# Reading a minibinder interface on a phosphate transport regulator

The target, a phosphate transport regulator from Pseudomonadota: MFSSLMPNRSEFFELLTAHSEQVVAGANATLRLINGLGDAGANLSVLVDEVNQHEQTGDQIKAKVIGRLHQSFTTPINRDQIHALISDLDMTLNILQSVANAVGMYSIKQSTVEAREMAALSADACLRLNRAVAALGDKSRGAETLNLCKEIEEIESKADKIQHKAITALFQDGANIWQTMKLREFYSLQEAVLDSCQEAAKMIEEILIENS

The starting minibinder, 72 residues long: MREKLIELLQRVLDSGEATPEILKEVKGFSSDNMPTNAAKVGYVKGAKYIRKGLNEERLEKIKNLVETLKAE

Predicted starting complex, target first:
């Protein structure tokens, strides 16, 4: 009989997958927001509200996972790993919300090429993270899951390079110091989304190694 | 809170290593402990540097994170 593969295991993986779906939705809404900056037809407040709604739903799912961890006598994988993974997923969505809110807070009126590239990479990484989480509960998909985690690492590496390029361009521009500091902070938040995705992916790799 | 993150990163700087206890503590943080953007950025970058292994470059980056967090 499969001791840790029974319904309790499925429930935790379903909740993790459901949370990662909110991460994807938040990343896509944030991408639309950033691509829409400077477009008079774009309704930016609706897109910010959309990201906020996804974060709220994600927070509710996180609470369910934590509650089930306290109520469950056994778990399909290490409890600390379940907790760490849901925490990394929630941090990713929370930082996406911070990016969306920063548009208003920092008065970002126009997006740069680099901000749009970073947002696209964030959406790409979050999609792969969702796919990796969805595959995590199926041992036959271990190779697929590892490949998705490697792709997230590659995307994070690209994002790191884009951030350095963007910051270099800000100082070469020699323009408004206030604008430079705002964009530097904004790029830092965008890159933190990718860093958080990578932390989640590394946790998924650990889970696979310990349960293979 | 942010104080606990600063304390953890300072312990890494003081010892120059990521003990098993430090690695476990890093994984215990959540967005609930990180009320500011600087704290969130500091956490995810700090966790990355610790995971990748400590050398002079990454210790210097952690030092900069601590200084940024203290200035906030």
């Amino acid at each position: 009989m499969f001791s840790s593969l029974m319904p309790n295991r499925s429930e935790f993986f379903e909740l993790l997958t459901a949370h990662s779906e909110q991460v994807v939705a938040g990343a896509n809404a944030t991408l639309r927001l950033i691509n829409g900056l400077g477009d008079a037809g774009a309704n930016l407040s609706v897109l910010v509200d959309e990201v906020n709604q996804h974060e709220q739903t994600g927070d509710q799912i996180k609470a369910k996972v934590i509650g089930r961890l306290h109520q469950s006598f056994t778990t399909p994988i290490n409890r600390d790993q379940i907790h760490a993974l849901i925490s990394d997923l929630d941090m990713t969505l929370n930082i996406l919300q911070s990016v969306a809110n920063a548009v208003g807070m920092y008065s970002i009126k126009q997006s740069t090429v680099e901000a749009r590239e970073m947002a696209a990479l964030s959406a790409d990484a979050c999609l792969r993270l969702n796919r990796a989480v969805a595959a995590l509960g199926d041992k036959s998909r271990g190779a697929e899951t590892l490949n998705l985690c490697k792709e997230i690492e590659e995307i994070e590496s690209k994002a790191d390079k884009i951030q350095h390029k963007a910051i270099t361009a800000l100082f070469q521009d020699g323009a408004n110091i206030w604008q430079t500091m705002k964009l530097r902070e904004f790029y830092s938040l965008q890159e933190a989304v990718l860093d958080s995705c990578q932390e989640a992916a590394k946790m998924i790799e650990e889970i696979l190694i310990e349960n293979s | 809170m942010r104080e606990k993150l600063i304390e953890l990163l300072q312990r890494v700087l003081d010892s120059g290593e990521a003990t098993p206890e430090i690695l476990k503590e890093v994984k215990g943080f959540s967005s609930d402990n990180m009320p500011t953007n600087a704290a969130k950025v500091g956490y995810v970058k700090g966790a990355k540097y610790i995971r990748k292994g400590l050398n002079e470059e990454r210790l210097e980056k952690i030092k900069n994170l601590v200084e940024t967090l203290k200035a906030e």

The site is a helical surface where the target's hydrophobic M91, I95, L189 and M203 lie among acidic residues such as D90, E191, D195, E199 and E206. The binder meets it with helix 2, helix 3 and the loop between them. All structures and outcomes here come from computation, not from laboratory measurement. Each variant is built on and compared with the current lead, the best design so far.

## Helices 2 and 3

In binder helix 3, K48 forms salt bridges with target E156, E191 and D195, and R51 with target E199. What follows from K48R with R51A?

Prediction: The variant ranks far lower than the start. R48 merely rests against target D195, and A51 against target K202. The vanished salt bridges probably matter, though the cost cannot be assigned to either mutation.

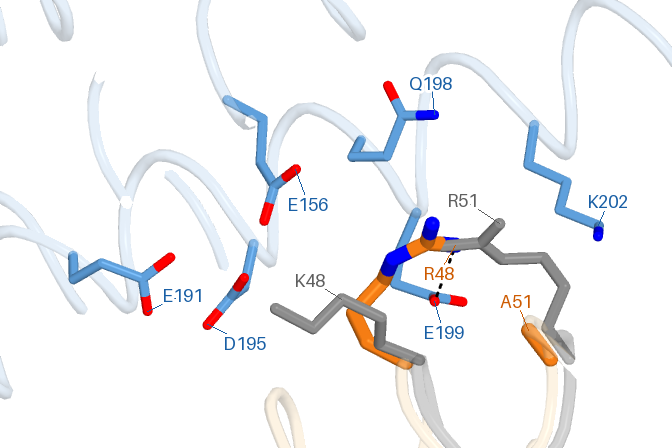
K48R and R51A near target E156, E191, D195 and E199, with old side chains gray, new ones orange and target residues blue. Throughout, dashed lines are the polar contacts of just the one model drawn; the text follows the consensus of the predictions, so the two can differ.

Binder K27, in helix 2, lies against target M203 and pairs with E206, while G46 in helix 3 has no lasting target contact. How do K27R and G46A fare?

Prediction: The pair comes out ahead and becomes the current lead. R27 keeps the same partners and A46 gains none, so contacts do not explain the gain. Alanine may steady the helix, or arginine may pair more favorably.

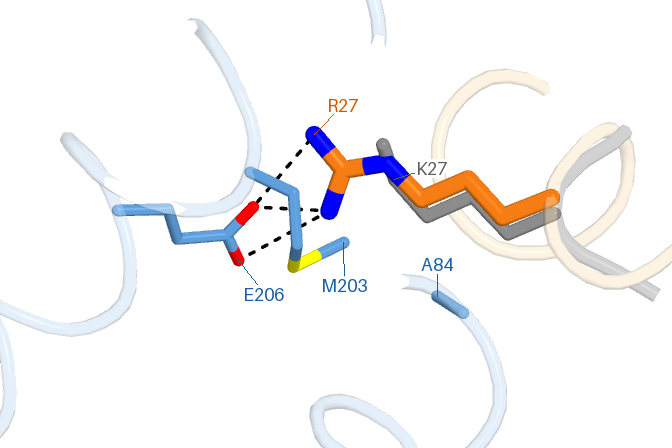
K27R beside target A84, M203 and E206.

Binder K45, in helix 3, pairs with target E191 and D195, and R51 with target E199. What do K45E and R51E do together?

Prediction: They are expected to reduce affinity sharply. E45 only grazes target D195, and E51 sits near the like-charged target E199. Attraction to this acidic patch has plausibly turned into repulsion.

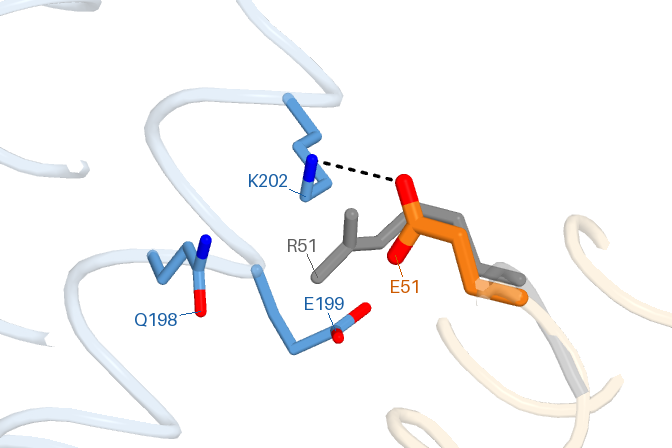
R51E beside target Q198, E199 and K202.

In binder helix 2, K24 just reaches target D80, and R27 contacts target M203 and E206. Where does K24Y with R27H rank?

Prediction: It ranks lower. Y24 hydrogen-bonds to the backbone of target D80 and Q81, while H27 hydrogen-bonds to target D88 and lies against A84, E199 and M203. These contacts may not repay the lost salt bridge to E206.

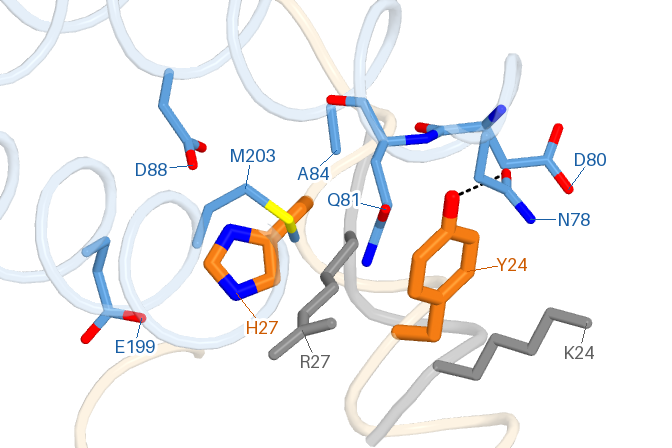
K24Y and R27H among target D80, Q81, D88 and M203.

Binder V41, in helix 3, nestles against target L189 and A192, while R51 pairs with target E199. What happens with V41E and R51Y?

Prediction: The variant falls far behind, and no reliable bound arrangement emerges. Charge at a hydrophobic contact, the missing arginine, or both could be responsible.

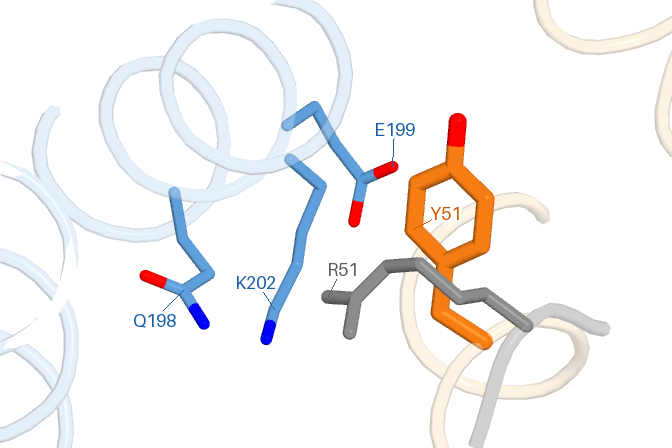
R51Y, overlaid on the earlier design's pose, near target Q198, E199 and K202.

## Helix 4 and position 51

Binder N64, in helix 4, makes no persistent contact with the target. What is the effect of N64K?

Prediction: The mutation is predicted to be tolerated, ranking about level, and is not carried forward. K64 also stays off the target. A backbone hydrogen bond appears from binder G28 to target S87, without evident benefit.

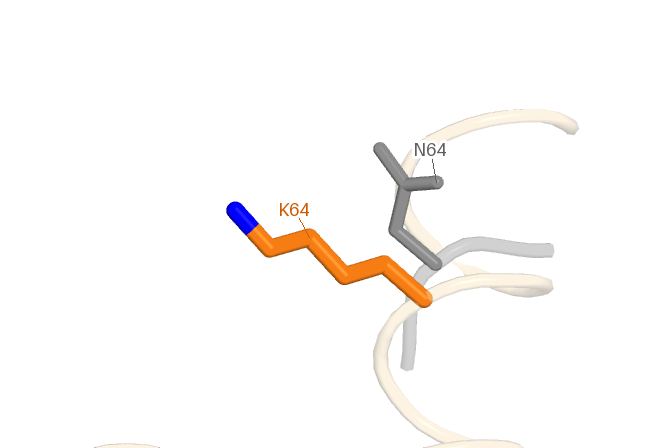
N64K, with no target residue near enough to draw.

Binder R51 pairs with target E199 and leans on K202, despite sharing that lysine's charge. How does R51V alone compare?

Prediction: It underperforms severely in silico and cannot be placed on the target with confidence. This isolates position 51 as important, probably because short, neutral valine cannot replace the salt bridge.

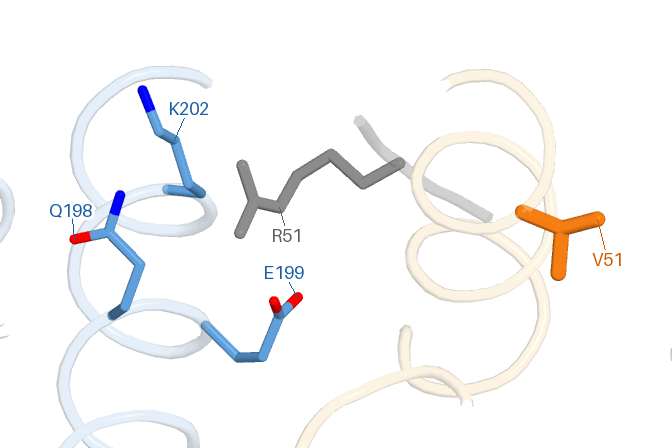
R51V, overlaid on the earlier design's pose, near target Q198, E199 and K202.

## The connecting loop

In the binder loop, S30 skims target K62, S87, D90 and M91. S31 hydrogen-bonds to target D90, including through the backbone, and touches M91 and N94. What comes of S30W with S31L?

Prediction: The combination is predicted to be highly damaging. W30 settles against target K62, I66 and H83, while L31 keeps M91 and N94 but loses the bonds to D90. Binder R27 also trades target E206 for D88. Losing the D90 anchor is a plausible cause, though neither mutation is tested alone.

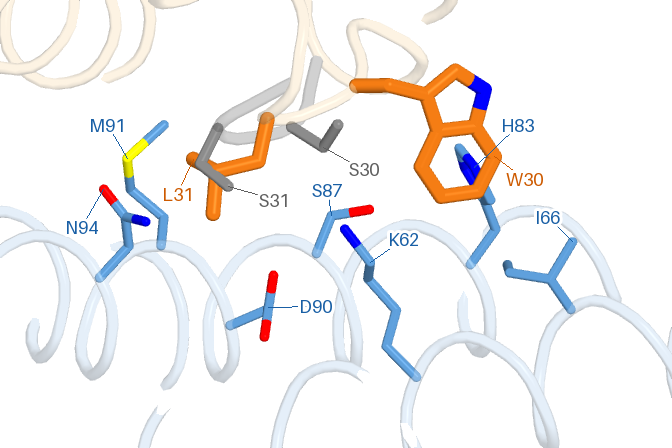
S30W and S31L among target K62, I66, H83, D90 and N94.

Binder S30 makes only glancing contact around target S87 and D90. How does S30Y fare by itself?

Prediction: It outperforms the current lead in silico and replaces it. Y30 lies against target K62, I66, H83, I86, S87 and D90 and hydrogen-bonds to H83. The ring probably covers partly hydrophobic surface that serine leaves open.

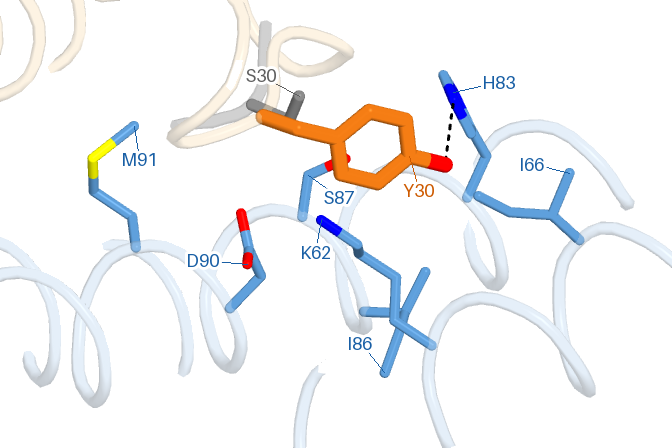
S30Y among target K62, I66, H83, I86, S87 and D90.

Binder M34, also in the loop, brushes target M91. What does M34R bring?

Prediction: This variant comes out behind. R34 finds no stable partner, and binder R27 leaves target M203 and E206 for D88 and E199. The cost may therefore be indirect, through a shifted helix 2.

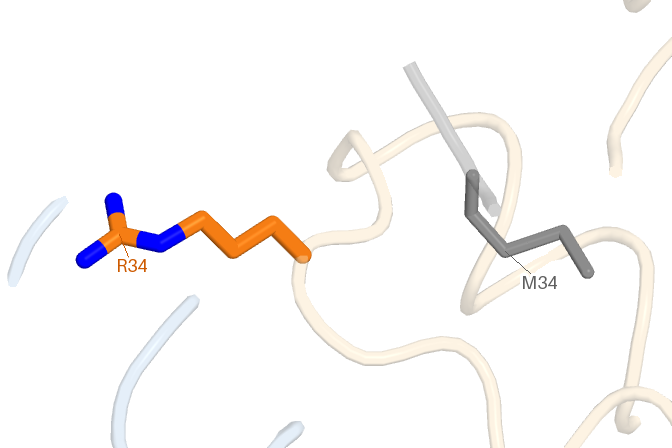
M34R, with the old binder overlaid on the new pose and no target residue near enough to draw.

## The loop and its flanking helices

Binder R27 contacts target M203 and E206, and V44 in helix 3 fits against target D195 and S196. What is expected of R27N with V44H?

Prediction: Affinity is expected to drop steeply, and the model finds no dependable pose. Histidine may crowd the center of the interface, and asparagine cannot form a salt bridge, but their effects are not separated.

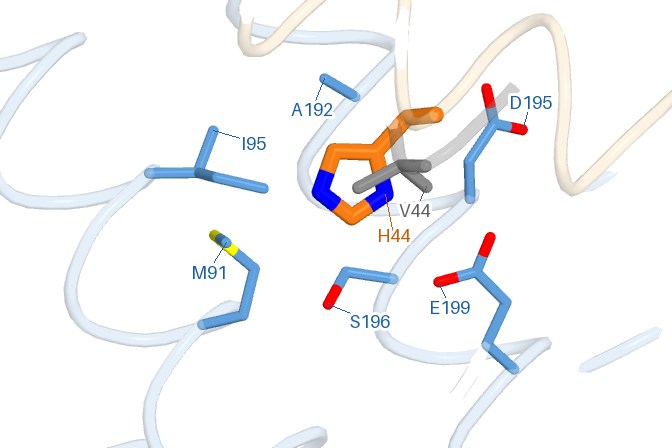
V44H among target M91, I95, A192, D195 and S196.

Binder Y30 covers the target patch around I66 and H83, while loop residue P35 has no regular target contact. How do Y30S and P35K perform together?

Prediction: The variant ranks higher and becomes the current lead. S30 touches target S87, K35 has no steady partner, and binder M34 and V44 now meet target M91. This design differs from the earlier K27R/G46A lead only by P35K, so that mutation appears helpful alongside serine 30. It may relax the loop or add distant attraction to the acidic target. Y30 with K35 is untested.

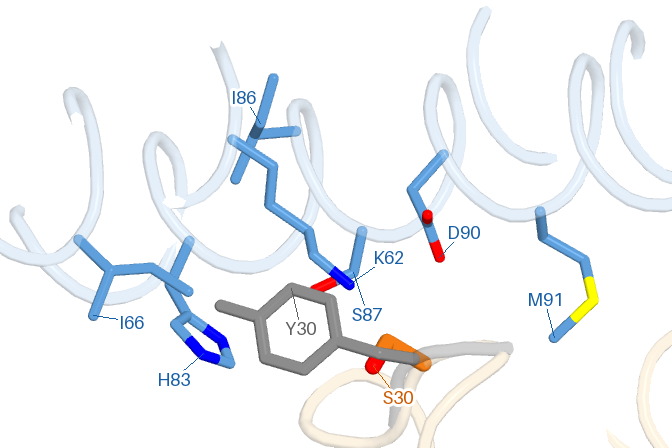
Y30S among target K62, I66, H83 and S87.

Binder R27 still holds target M203 and E206, and Y43 in helix 3 rests on target M91. What results from R27A with Y43R?

Prediction: The pair underperforms in silico. A27 scarcely reaches target E199, while R43 forms a salt bridge with it. That new pairing apparently fails to offset the lost contacts with M91, M203 and E206, along with binder S31's backbone bond to target D90.

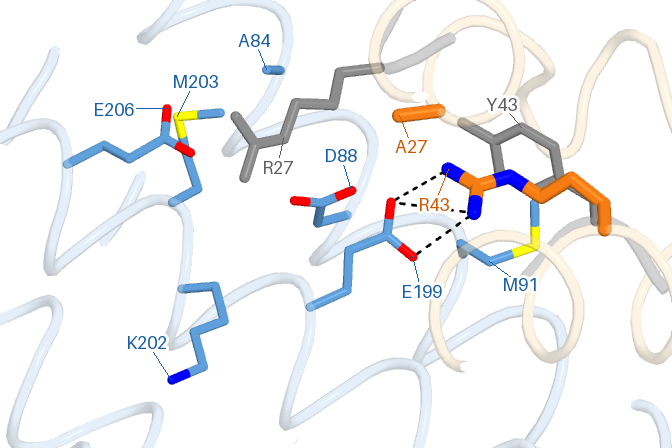
R27A and Y43R among target M91, E199, M203 and E206.

Binder V41 touches target L189 and A192, and K48 now pairs with target E156 and D195. Where do V41Y and K48Q leave the design?

Prediction: It comes out behind the current lead. Y41 lies against target S188 and A192, and Q48 hydrogen-bonds to target D195 and Q198. Neutral hydrogen bonds may be a poor exchange for salt bridges here, although the bulkier tyrosine could also contribute.

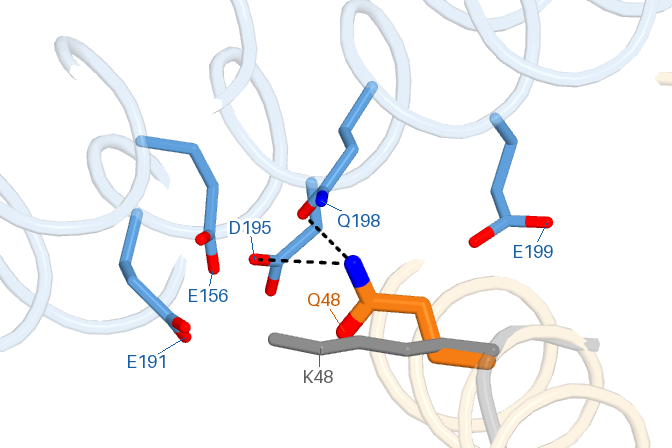
K48Q near target E156, D195, Q198 and E199.

Binder M1, at the chain's start, has no settled target contact, whereas S31 bonds to target D90. How does M1F with S31Q compare?

Prediction: It ranks far lower. F1 stays off the target, and Q31 hydrogen-bonds to target D90 and N94 but loses the backbone bond to D90. As with leucine here, a larger side chain may disturb the loop's close fit, though an effect of M1F is not excluded.

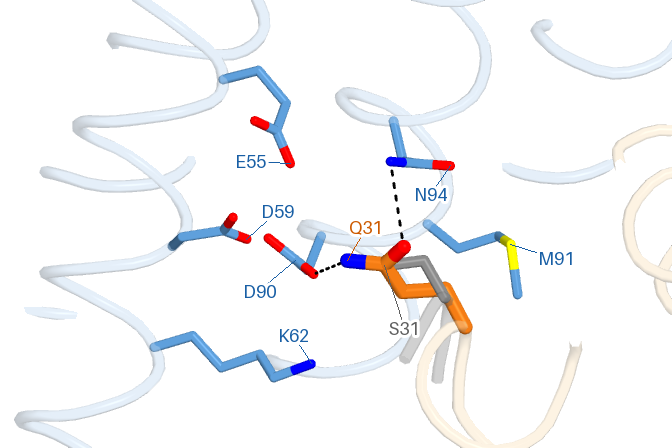
S31Q near target K62, D90, M91 and N94.

Binder V41 sits against target L189 and A192, and K45 pairs with target E191 and D195. What follows from V41P with K45Q?

Prediction: The mutations are predicted to be very damaging, leaving no trustworthy model of the complex. Proline may distort helix 3, and glutamine removes a charge that faces acidic residues. Either could account for the result.

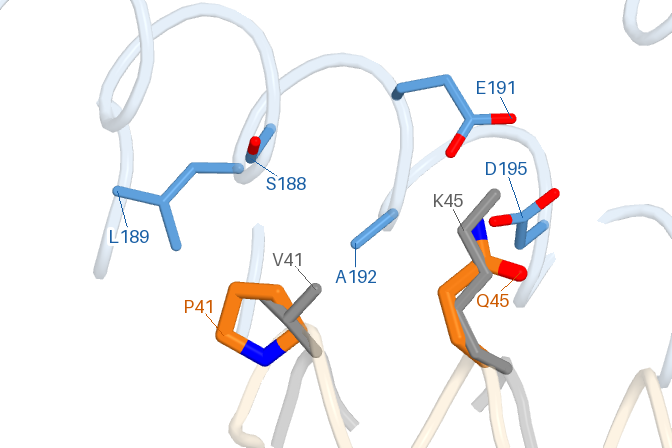
V41P and K45Q, overlaid on the earlier design's pose, near target L189, E191, A192 and D195.

## The whole interface

The best design carries K27R, P35K and G46A, with serine restored at position 30. It ranks far above the start, and its interface is predicted with confidence.

Its sequence: MREKLIELLQRVLDSGEATPEILKEVRGFSSDNMKTNAAKVGYVKAAKYIRKGLNEERLEKIKNLVETLKAE

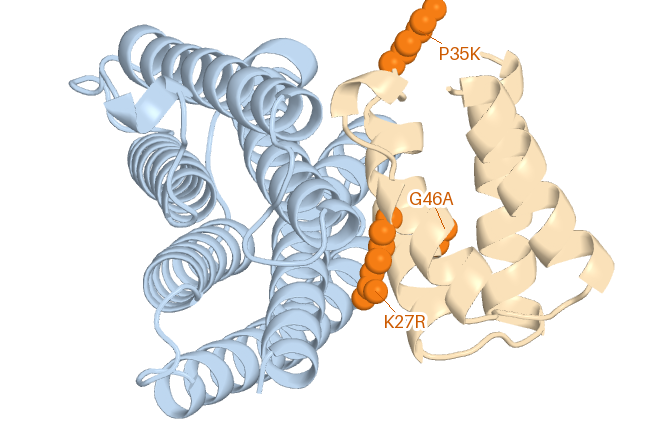
The final complex, with the target pale blue, the binder pale orange and side chains that differ from the start as orange spheres.

The predictions favor a binder that presents positive side chains to the target's acids: R51 to E199, K45 to E191 and D195, K48 to E156 and D195, and R27 to E206. The evidence is cleanest for R51, since the others are changed only in pairs. Charge alone may not suffice, as arginine at 48 does not reproduce lysine's salt bridges.

In the middle of the site, the favored designs keep compact V41 and V44, with binder M34, K40, Y43 and V44 gathered around target M91 in the final model. In the loop, they keep small, polar S31 bonded to target D90. Position 30 accommodates serine or tyrosine, and lysine is preferred to proline at 35 when serine occupies 30.

The predictions argue against neutralizing or reversing the charges that pair with the target, enlarging residue 31, or placing arginine at 34. Less directly, they also disfavor charged, bulky or helix-breaking replacements for the valines. New contacts alone do not ensure better predicted binding, especially when established ones are lost in exchange.